Reading a nanobody interface through its replacements

The target is adenine phosphoribosyltransferase from Drosophila pseudoobscura pseudoobscura.

Target sequence: MSQVSAEDKLDYVKSKIGEYPNFPKEGILFRDIFGALTDPKACVYLRDLLVQYIRQSQPEVEVIVGLDSRGFLFNLLLATELGVGYTPIRKKGKLAGEVVSVEYQLEYGSDTFELQRTAIQPGQKVVIVDDLLATGGSLLAASELVRKVGGVVLESLVVMELVGLDGRKKLDCKVHSLIKY

Starting nanobody (the binder), numbered sequentially along its chain: QVQLVESGGGVVQPGRSLRLSCAASGSDFVLIAMGWYRQAPGKQRELVASINLLEDLINYADSVKGRFTISRDNSKNTMYLQMNSLKPEDTAVYYCYAIAIDRRSSSRYDFYDYWGQGTQVTVSS

A model of the two together, with the target as the first chain:
């Protein structure tokens, strides 16, 4: 009986990622996770790869944290498979109750991310999961929020990384990407 | 804010070469795509060539394929256009163009467009 290797699963998932040249603007090569998510086999393989990685690398994980919005696609599934809790990080004004927040100043305005204060207990071990590592700003914000409530960031895990944007360099935790572009 | 400064334009005879450069400043931005546009008198601005950050998407206008080569040096935030076998119809103002993402932003699709002031290229006998 043959078994599909992790390498073969990864190749299959990568083959289903949509690529759209010159979208939304001339010179952009847009990579679309939704191309893979519409394929049932790619969904199963992606789940297997993420769960297997976390079990091997971070068996002590206690909470999965996901980011608004595409990070949410995996998080409940992963938490259920791993037997741990899940909590979201959301943009300003979308979480009920008492929140902690981080705000980043931008050229034209600011971004604010929030986490419910009671969602993570002090000392709880967290893996942050998102679909894409680009500039690293969202993952950095997530790490800061987890630490603000006393959580321990074990690792950030993403499906896709745009290596040329150097987002990994601004993060101060272990970072793993399944697919590097 | 990103600023783009072109250089390398000038007057040349047909069949000769020029190399345009576009230097970008703005430490809080990543230039995820860059390109050259040109505008001849009385004509609309048209794409000449574009190149993305990863250099896995490069486009050329049909009129320049095989003659022009776009490249970029990401360590210097500089883009180049090597223009060989120049023709009188290549005479135009050449504009540097860039699409940027703010490094501080959590948004993955908030793109900012920037244009240079242009550099004149004149190909004449």
């Amino acid at each position: 009986m043959s078994q599909v290797s992790a390498e073969d699963k990864l190749d299959y998932v990568k083959s289903k990622i949509g690529e759209y040249p010159n979208f939304p603007k001339e010179g952009i090569l847009f990579r679309d996770i939704f191309g893979a998510l519409t394929d049932p086999k790619a969904c199963v393989y992606l789940r297997d790869l993420l769960v297997q990685y976390i079990r091997q690398s971070q068996p002590e994980v206690e909470v999965i944290v996901g980011l608004d919005s595409r990070g949410f696609l995996f998080n409940l599934l992963l938490a259920t498979e791993l037997g741990v809790g899940y909590t979201p990080i959301r943009k300003k004004g979308k979480l009920a109750g008492e929140v902690v927040s981080v705000e980043y100043q931008l050229e034209y305005g600011s971004d604010t991310f929030e986490l419910q204060r009671t969602a993570i207990q002090p000392g709880q071990k967290v893996v942050i999961v998102d679909d894409l590592l680009a500039t690293g700003g969202s993952l950095l914000a997530a790490s800061e929020l987890v630490r603000k409530v006393g959580g321990v960031v074990l690792e950030s895990l993403v499906v896709m990384e745009l290596v040329g944007l150097d987002g990994r360099k601004k993060l101060d935790c272990k970072v793993h990407s399944l697919i590097k572009y | 804010q990103v600023q783009l400064v072109e250089s390398g334009g000038g007057v040349v005879q047909p069949g000769r070469s020029l190399r345009l450069s576009c230097a970008a400043s703005g430490s809080d931005f990543v230039l995820i795509a860059m390109g050259w546009y040109r505008q001849a008198p009385g004509k609309q601005r048209e794409l000449v060539a574009s190149i993305n950050l990863l250099e896995d998407l490069i486009n050329y206008a049909d009129s320049v394929k095989g003659r022009f080569t776009i490249s970029r040096d990401n360590s210097k935030n500089t883009m180049y256009l090597q223009m060989n076998s120049l023709k009188p119809e290549d005479t135009a103002v050449y504009y540097c163009y860039a699409i940027a993402i703010d490094r501080r932003s959590s948004s993955r699709y908030d793109f900012y467009d920037y244009w240079g002031q242009g550099t004149q290229v004149t190909v004449s006998s």

All structures here are computed, and each binding change reflects a prediction about the variant's interface rather than a measurement.

Problem: With the starting design as the reference, does p.Leu57Ile in the binder's CDR2 tend to improve or spoil predicted binding?

Solution: It tends to spoil it badly, and the reference stays. Leu57 rests against target Pro21, Gly27 and Leu29, whereas the variant cannot be placed reliably. Isoleucine's branch near the backbone may fit poorly, but no contacts are available to confirm this.

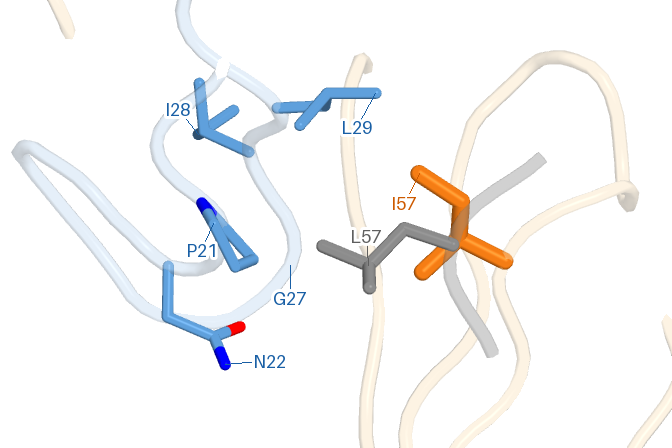
Binder p.Leu57Ile, old side chain gray and new orange, beside target Pro21, Gly27 and Leu29 in blue. Each close-up shows one of several predicted models, with close polar atoms joined by dashes; a bond that most other predictions lack is treated as absent in the text.

Problem: What is the predicted effect of p.Ser107Tyr with p.Arg108Lys, both in CDR3?

Solution: Positive, so this variant becomes the reference. Ser107 only grazes target Asp111, while tyrosine lies against target Lys91, Asp111 and Phe113 and adds a backbone hydrogen bond to Asp111. Lys108 keeps arginine's salt bridges to target Asp130 and Asp131 without its closeness to positively charged target Arg70. Better packing, less repulsion or both could account for the gain.

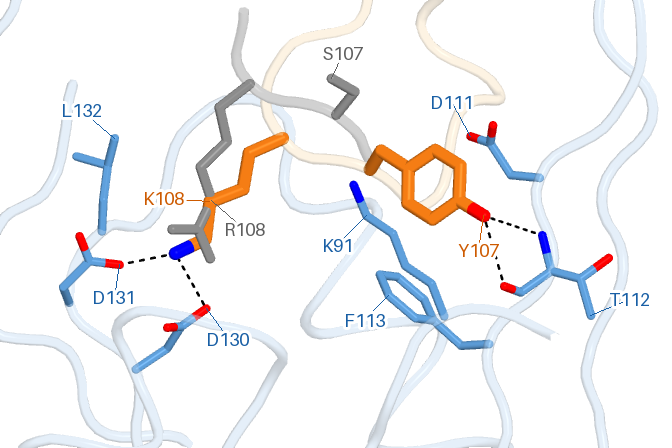
Binder p.Ser107Tyr and p.Arg108Lys with target Lys91, Asp111, Phe113, Asp130 and Asp131.

Problem: Could p.Ser50Pro in CDR2 weaken the interaction?

Solution: Yes, it is predicted to, and the reference stands. Ser50 hydrogen-bonds to target Glu26. Proline has no donor to offer and merely brushes target Glu26 and Gly27. Binder Asn59 also loses its bonds to target Asn22 and Glu26, suggesting a wider local disturbance.

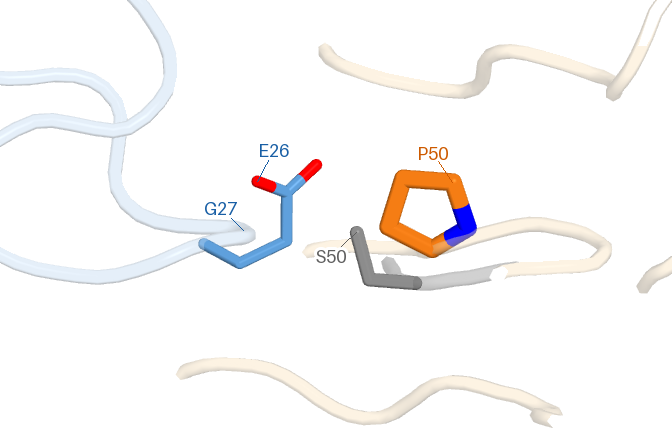
Binder p.Ser50Pro with target Glu26 and Gly27.

Problem: Do p.Lys108Tyr and p.Asp113Leu in CDR3 together tend to help or harm modelled binding?

Solution: They harm it severely and are dropped. In the reference, Lys108 pairs with target Asp130 and Asp131, and Asp113 with target Lys25. Neither new side chain can form a salt bridge, and no dependable binding arrangement emerges. Either lost charge could be responsible.

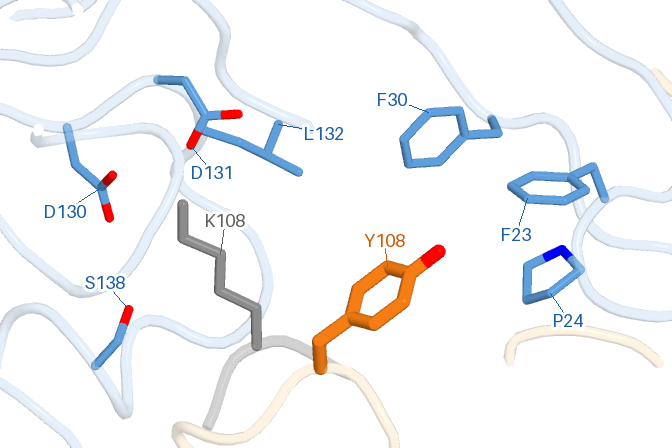
Binder p.Lys108Tyr, laid onto the earlier design's pose, near target Asp130, Asp131 and Leu132.

Problem: What is the expected effect on binding of p.Ala33Gln in CDR1?

Solution: Negative, so alanine stays. Ala33 sits against target Gly27, and glutamine reaches target Glu26 as well. Although some neighbours gain contacts, binder Leu47 and Ser50 lose theirs with Glu26, and binder Asn59 loses its bond to target Asn22. The longer side chain probably crowds this target loop.

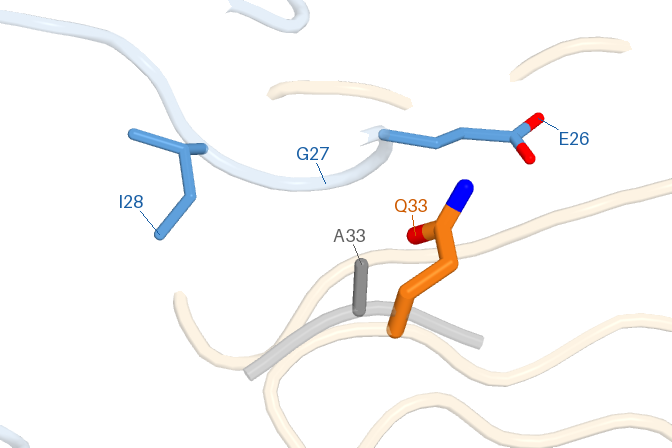
Binder p.Ala33Gln with target Glu26, Gly27 and Ile28.

Problem: Could p.Asp113Tyr in CDR3 loosen the binder's hold?

Solution: Yes, the predicted loss is large, and the reference is unchanged. Uncharged tyrosine cannot reproduce Asp113's salt bridge to target Lys25, and the binder finds no convincing placement. Since this replacement stands alone, it suggests that removing the acid could also explain the earlier variant carrying Leu113.

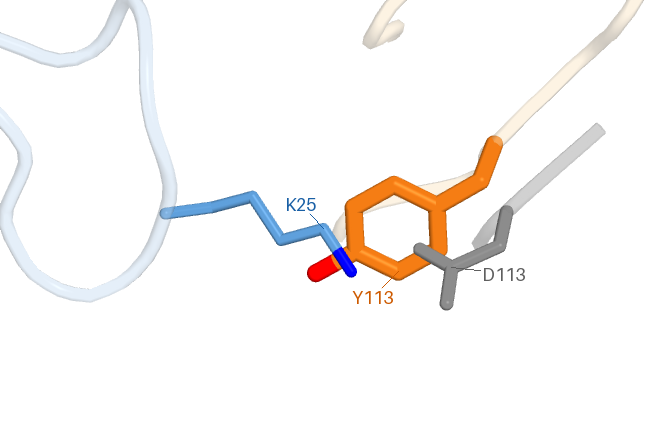
Binder p.Asp113Tyr with target Lys25.

Problem: Is p.Asn59Tyr in CDR2 expected to improve or spoil binding?

Solution: It is expected to spoil it and is set aside. Asn59 hydrogen-bonds to target Asn22 and Glu26. Tyrosine makes no lasting contact, and binder Ser50 loses its bond to Glu26 too. The ring seems too bulky to present its hydroxyl to these polar partners.

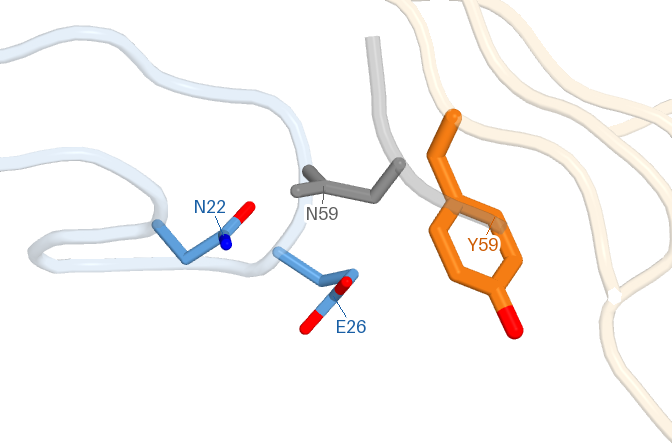
Binder p.Asn59Tyr with target Asn22 and Glu26.

Problem: How would you sum up the predicted effect of p.Asp56Asn in CDR2 with p.Phe111Trp in CDR3?

Solution: Neutral, and the reference stays. Asn56 gives up the salt bridge to target Arg31 and just skims target Leu29. Phe111 touches target Pro24, Lys25 and Ile28, but the larger tryptophan keeps only Pro24. The contacts do not explain why these losses cost so little.

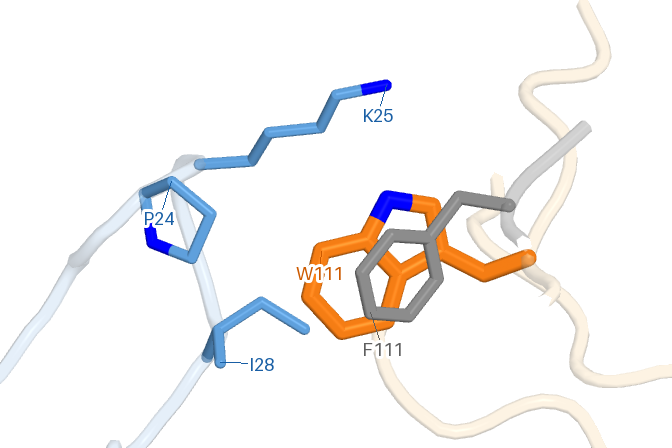
Binder p.Phe111Trp with target Pro24, Lys25 and Ile28.

Problem: Could p.Leu57Tyr in CDR2 with p.Tyr107Asn in CDR3 weaken binding?

Solution: Unlikely; predicted binding stays similar, and neither is kept. Tyr57 retains leucine's contacts and adds a hydrogen bond to target Asn22, although binder Ser50 and Asn59 lose their hydrogen bonds. Asn107 keeps the backbone bond to target Asp111 but gives up the ring's packing. Gains and losses may cancel.

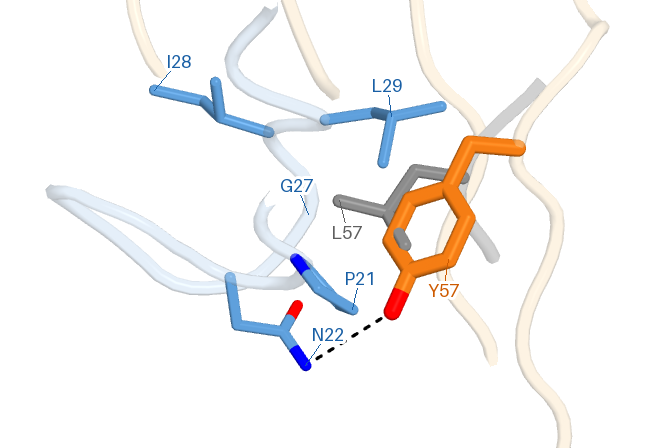
Binder p.Leu57Tyr with target Pro21, Asn22, Gly27, Ile28 and Leu29.

Problem: Does p.Ser106Ile in CDR3 tend to raise or lower predicted affinity?

Solution: It raises it, giving a new reference. Ser106 already touches target Tyr104, Asp111 and Phe113, with backbone hydrogen bonds to Asp111 and Ser138. Isoleucine preserves these and extends the packing to target Thr112, Ser138 and Ala141. It probably fills a partly hydrophobic space that serine leaves open.

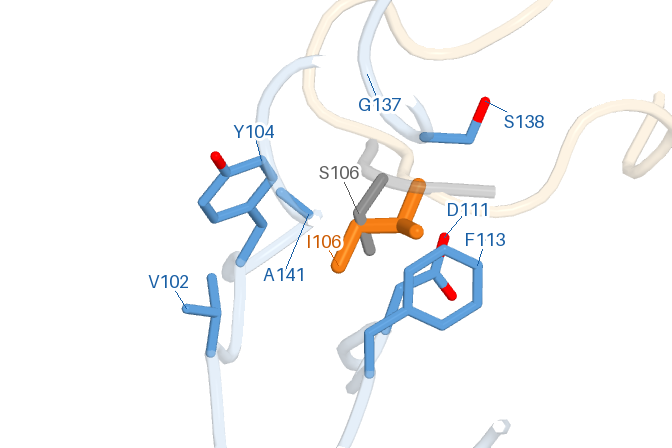
Binder p.Ser106Ile with target Tyr104, Asp111, Phe113, Ser138 and Ala141.

Problem: What is the modelled effect of p.Ile106Leu at that same position?

Solution: Negative, so isoleucine remains. Leucine keeps most of the packing but touches target Gly137 instead of Ser138, and the backbone bond with Ser138 disappears. Binder Lys108 also loses a hydrogen bond to the backbone of target Leu132. As these side chains are isomers, shape appears to matter alongside hydrophobicity.

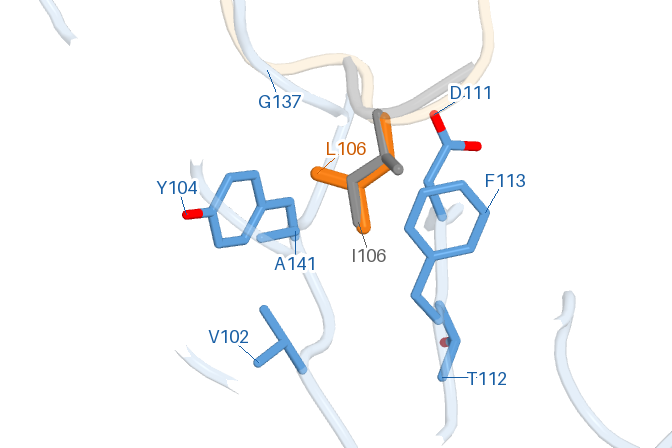
Binder p.Ile106Leu with target Tyr104, Phe113, Gly137 and Ala141.

Problem: Could p.Ile101Phe with p.Arg104Ala, both in CDR3, weaken the interaction?

Solution: Yes, sharply, according to the prediction, and both are discarded. Phe101 meets target Thr135 more fully than isoleucine does, but Ala104 retains little of arginine's contact with target Leu106. Binder Ile106 also stops packing against target Ser138. The added ring or the shortened side chain may shift CDR3, and this variant cannot separate them.

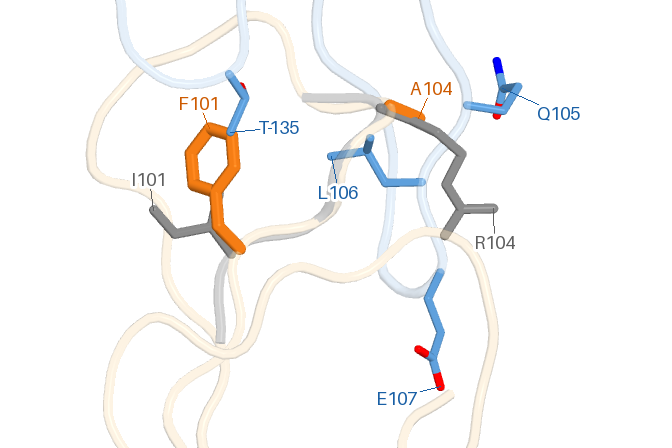
Binder p.Ile101Phe and p.Arg104Ala with target Leu106 and Thr135.

Problem: Do p.Ile32Leu in CDR1 and p.Ile99Val in CDR3 tend to improve or spoil computed binding?

Solution: They tend to improve it, and both enter the reference. Leu32 keeps isoleucine's contact with target Ile28 and also reaches target Leu165. The smaller Val99 still lies against target Lys25 and Ile28. A closer hydrophobic fit is plausible, though neither replacement can claim the credit alone.

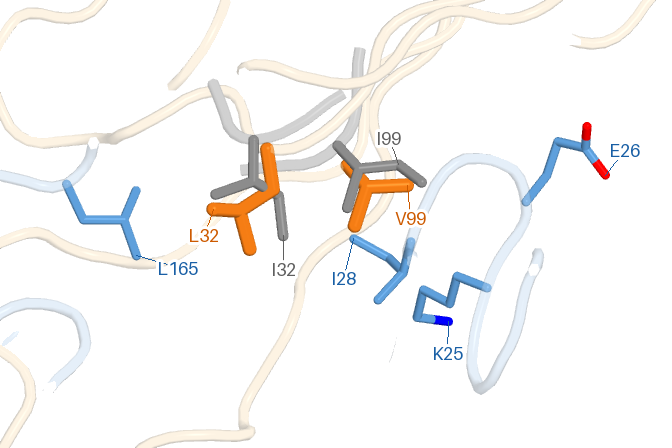
Binder p.Ile32Leu and p.Ile99Val with target Lys25, Ile28 and Leu165.

Problem: What is the expected effect of p.Leu57Lys in CDR2 with p.Tyr112Ile in CDR3?

Solution: Neutral, so the reference holds. Lysine trades leucine's contacts with target Pro21 and Gly27 for a salt bridge to target Glu19, while still touching target Leu29. Ile112 meets target Tyr108 as tyrosine does. The new charge pair may simply offset the lost packing.

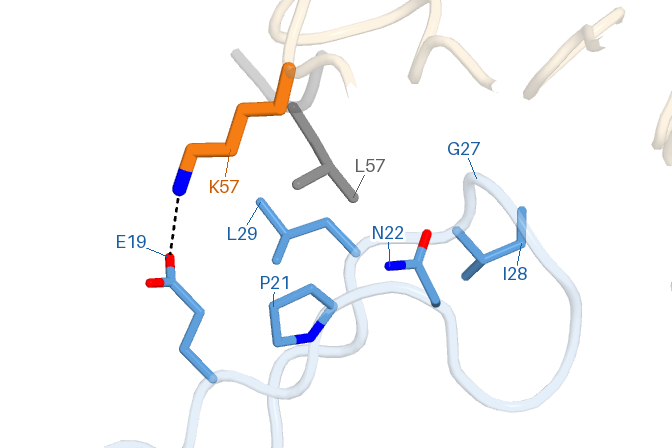
Binder p.Leu57Lys with target Glu19, Pro21, Gly27 and Leu29.

Problem: Could p.Val30Ile in CDR1 weaken binding?

Solution: Unlikely; it is predicted to stay similar, and valine is retained. Val30 scarcely reaches target Leu165, and isoleucine only skims Leu165 and Thr135. An extra carbon at the interface's edge apparently buries too little surface to matter.

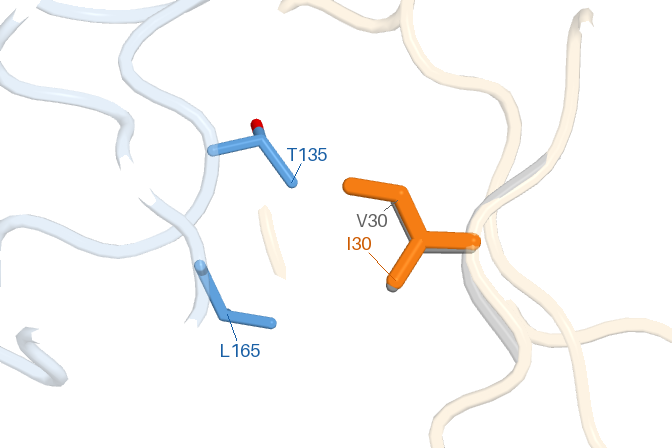
Binder p.Val30Ile with target Thr135 and Leu165.

Problem: Is p.Glu55Asp in CDR2 predicted to help or harm binding?

Solution: It is predicted to help, and the variant becomes the reference. Glu55 has no consistent partner, whereas aspartate forms a salt bridge with target Arg31. Nearby, binder Asn52 bonds to the backbone of target Gly27, and binder Leu54 meets target Leu162 and Leu165, though binder Leu57 loses some packing. The shorter acid seems to position its charge better and reseat the loop.

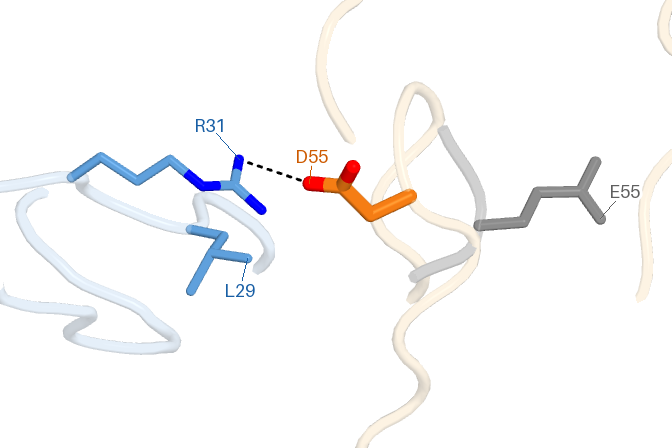
Binder p.Glu55Asp with target Leu29 and Arg31.

Problem: How does p.Asn59Ser in CDR2 affect predicted binding?

Solution: Neutrally, so asparagine stays. In this reference Asn59 hydrogen-bonds to target Glu26, while serine bonds to target Asn22 instead. Unlike tyrosine, a small polar residue can apparently exchange one partner for another.

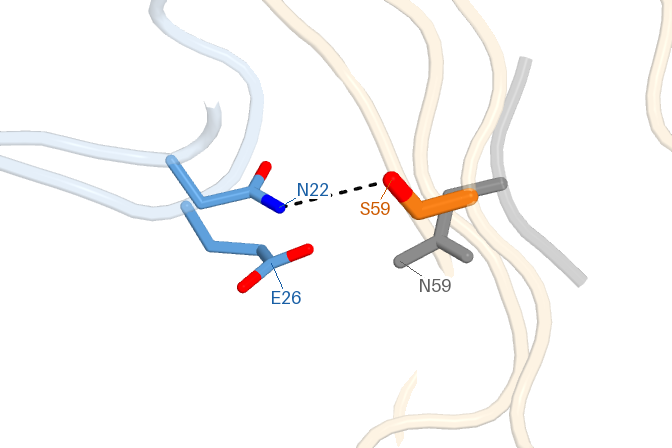
Binder p.Asn59Ser with target Asn22 and Glu26.

Problem: Could p.Tyr107Glu in CDR3 weaken the interaction?

Solution: Yes, weaker binding is predicted, and tyrosine is kept. Glutamate gains a salt bridge to target Lys91 but brings its negative charge near target Asp111. The ring's packing and the bond to target Thr112 vanish, as does binder Ile106's backbone bond with target Ser138. Since uncharged asparagine is tolerated here in a paired variant, repulsion may contribute.

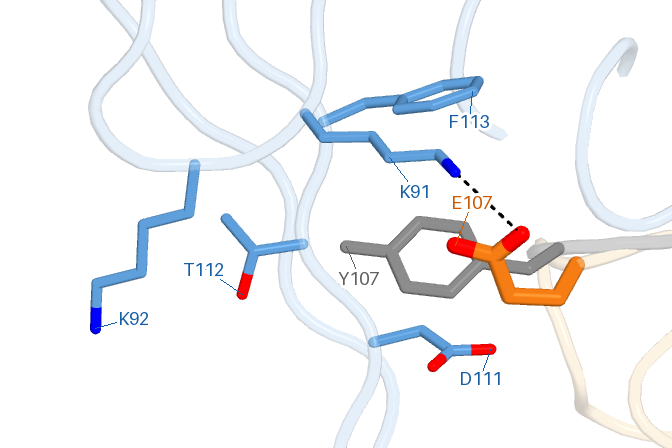
Binder p.Tyr107Glu with target Lys91, Asp111, Thr112 and Phe113.

The best design overall carries p.Ile32Leu, p.Glu55Asp, p.Ile99Val, p.Ser106Ile, p.Ser107Tyr and p.Arg108Lys. It is predicted to bind far better than the start, with a confidently modelled interface.

Final sequence: QVQLVESGGGVVQPGRSLRLSCAASGSDFVLLAMGWYRQAPGKQRELVASINLLDDLINYADSVKGRFTISRDNSKNTMYLQMNSLKPEDTAVYYCYAVAIDRRSIYKYDFYDYWGQGTQVTVSS

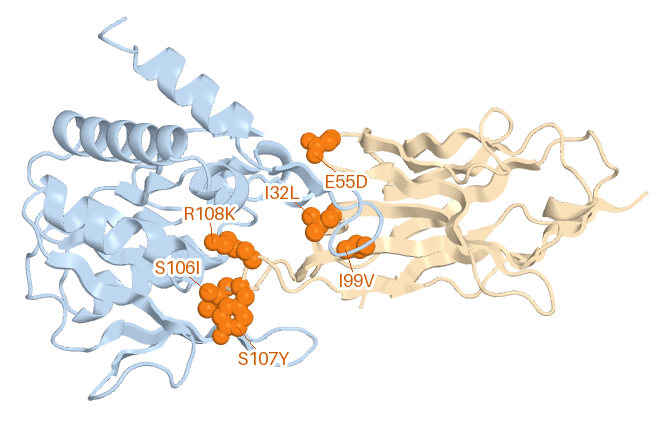
The final complex, target pale blue and binder pale orange, with side chains that differ from the start as orange spheres.

The predictions favor a CDR3 that combines close packing with matched charges. Isoleucine at binder position 106 suits the space by target Tyr104, Phe113 and Ala141, and tyrosine at 107 covers target Lys91 and Phe113. Binder position 108 appears to want a positive side chain for target Asp130 and Asp131, and 113 an acid for target Lys25.

Elsewhere, they favor aspartate at binder position 55 facing target Arg31, and Leu32 together with Val99 around target Ile28. Near target Asn22, Glu26 and Gly27, compact residues fare best: alanine at binder 33, serine at 50, and asparagine or serine at 59.

They argue against removing the acid at binder 113, adding bulk at 33 or 59, and placing proline at 50 or glutamate at 107, as well as against combining Phe101 with Ala104. Even isomers deserve caution: predicted binding falls with leucine at 106 and with isoleucine at 57, although 57 accepts tyrosine or lysine in paired variants.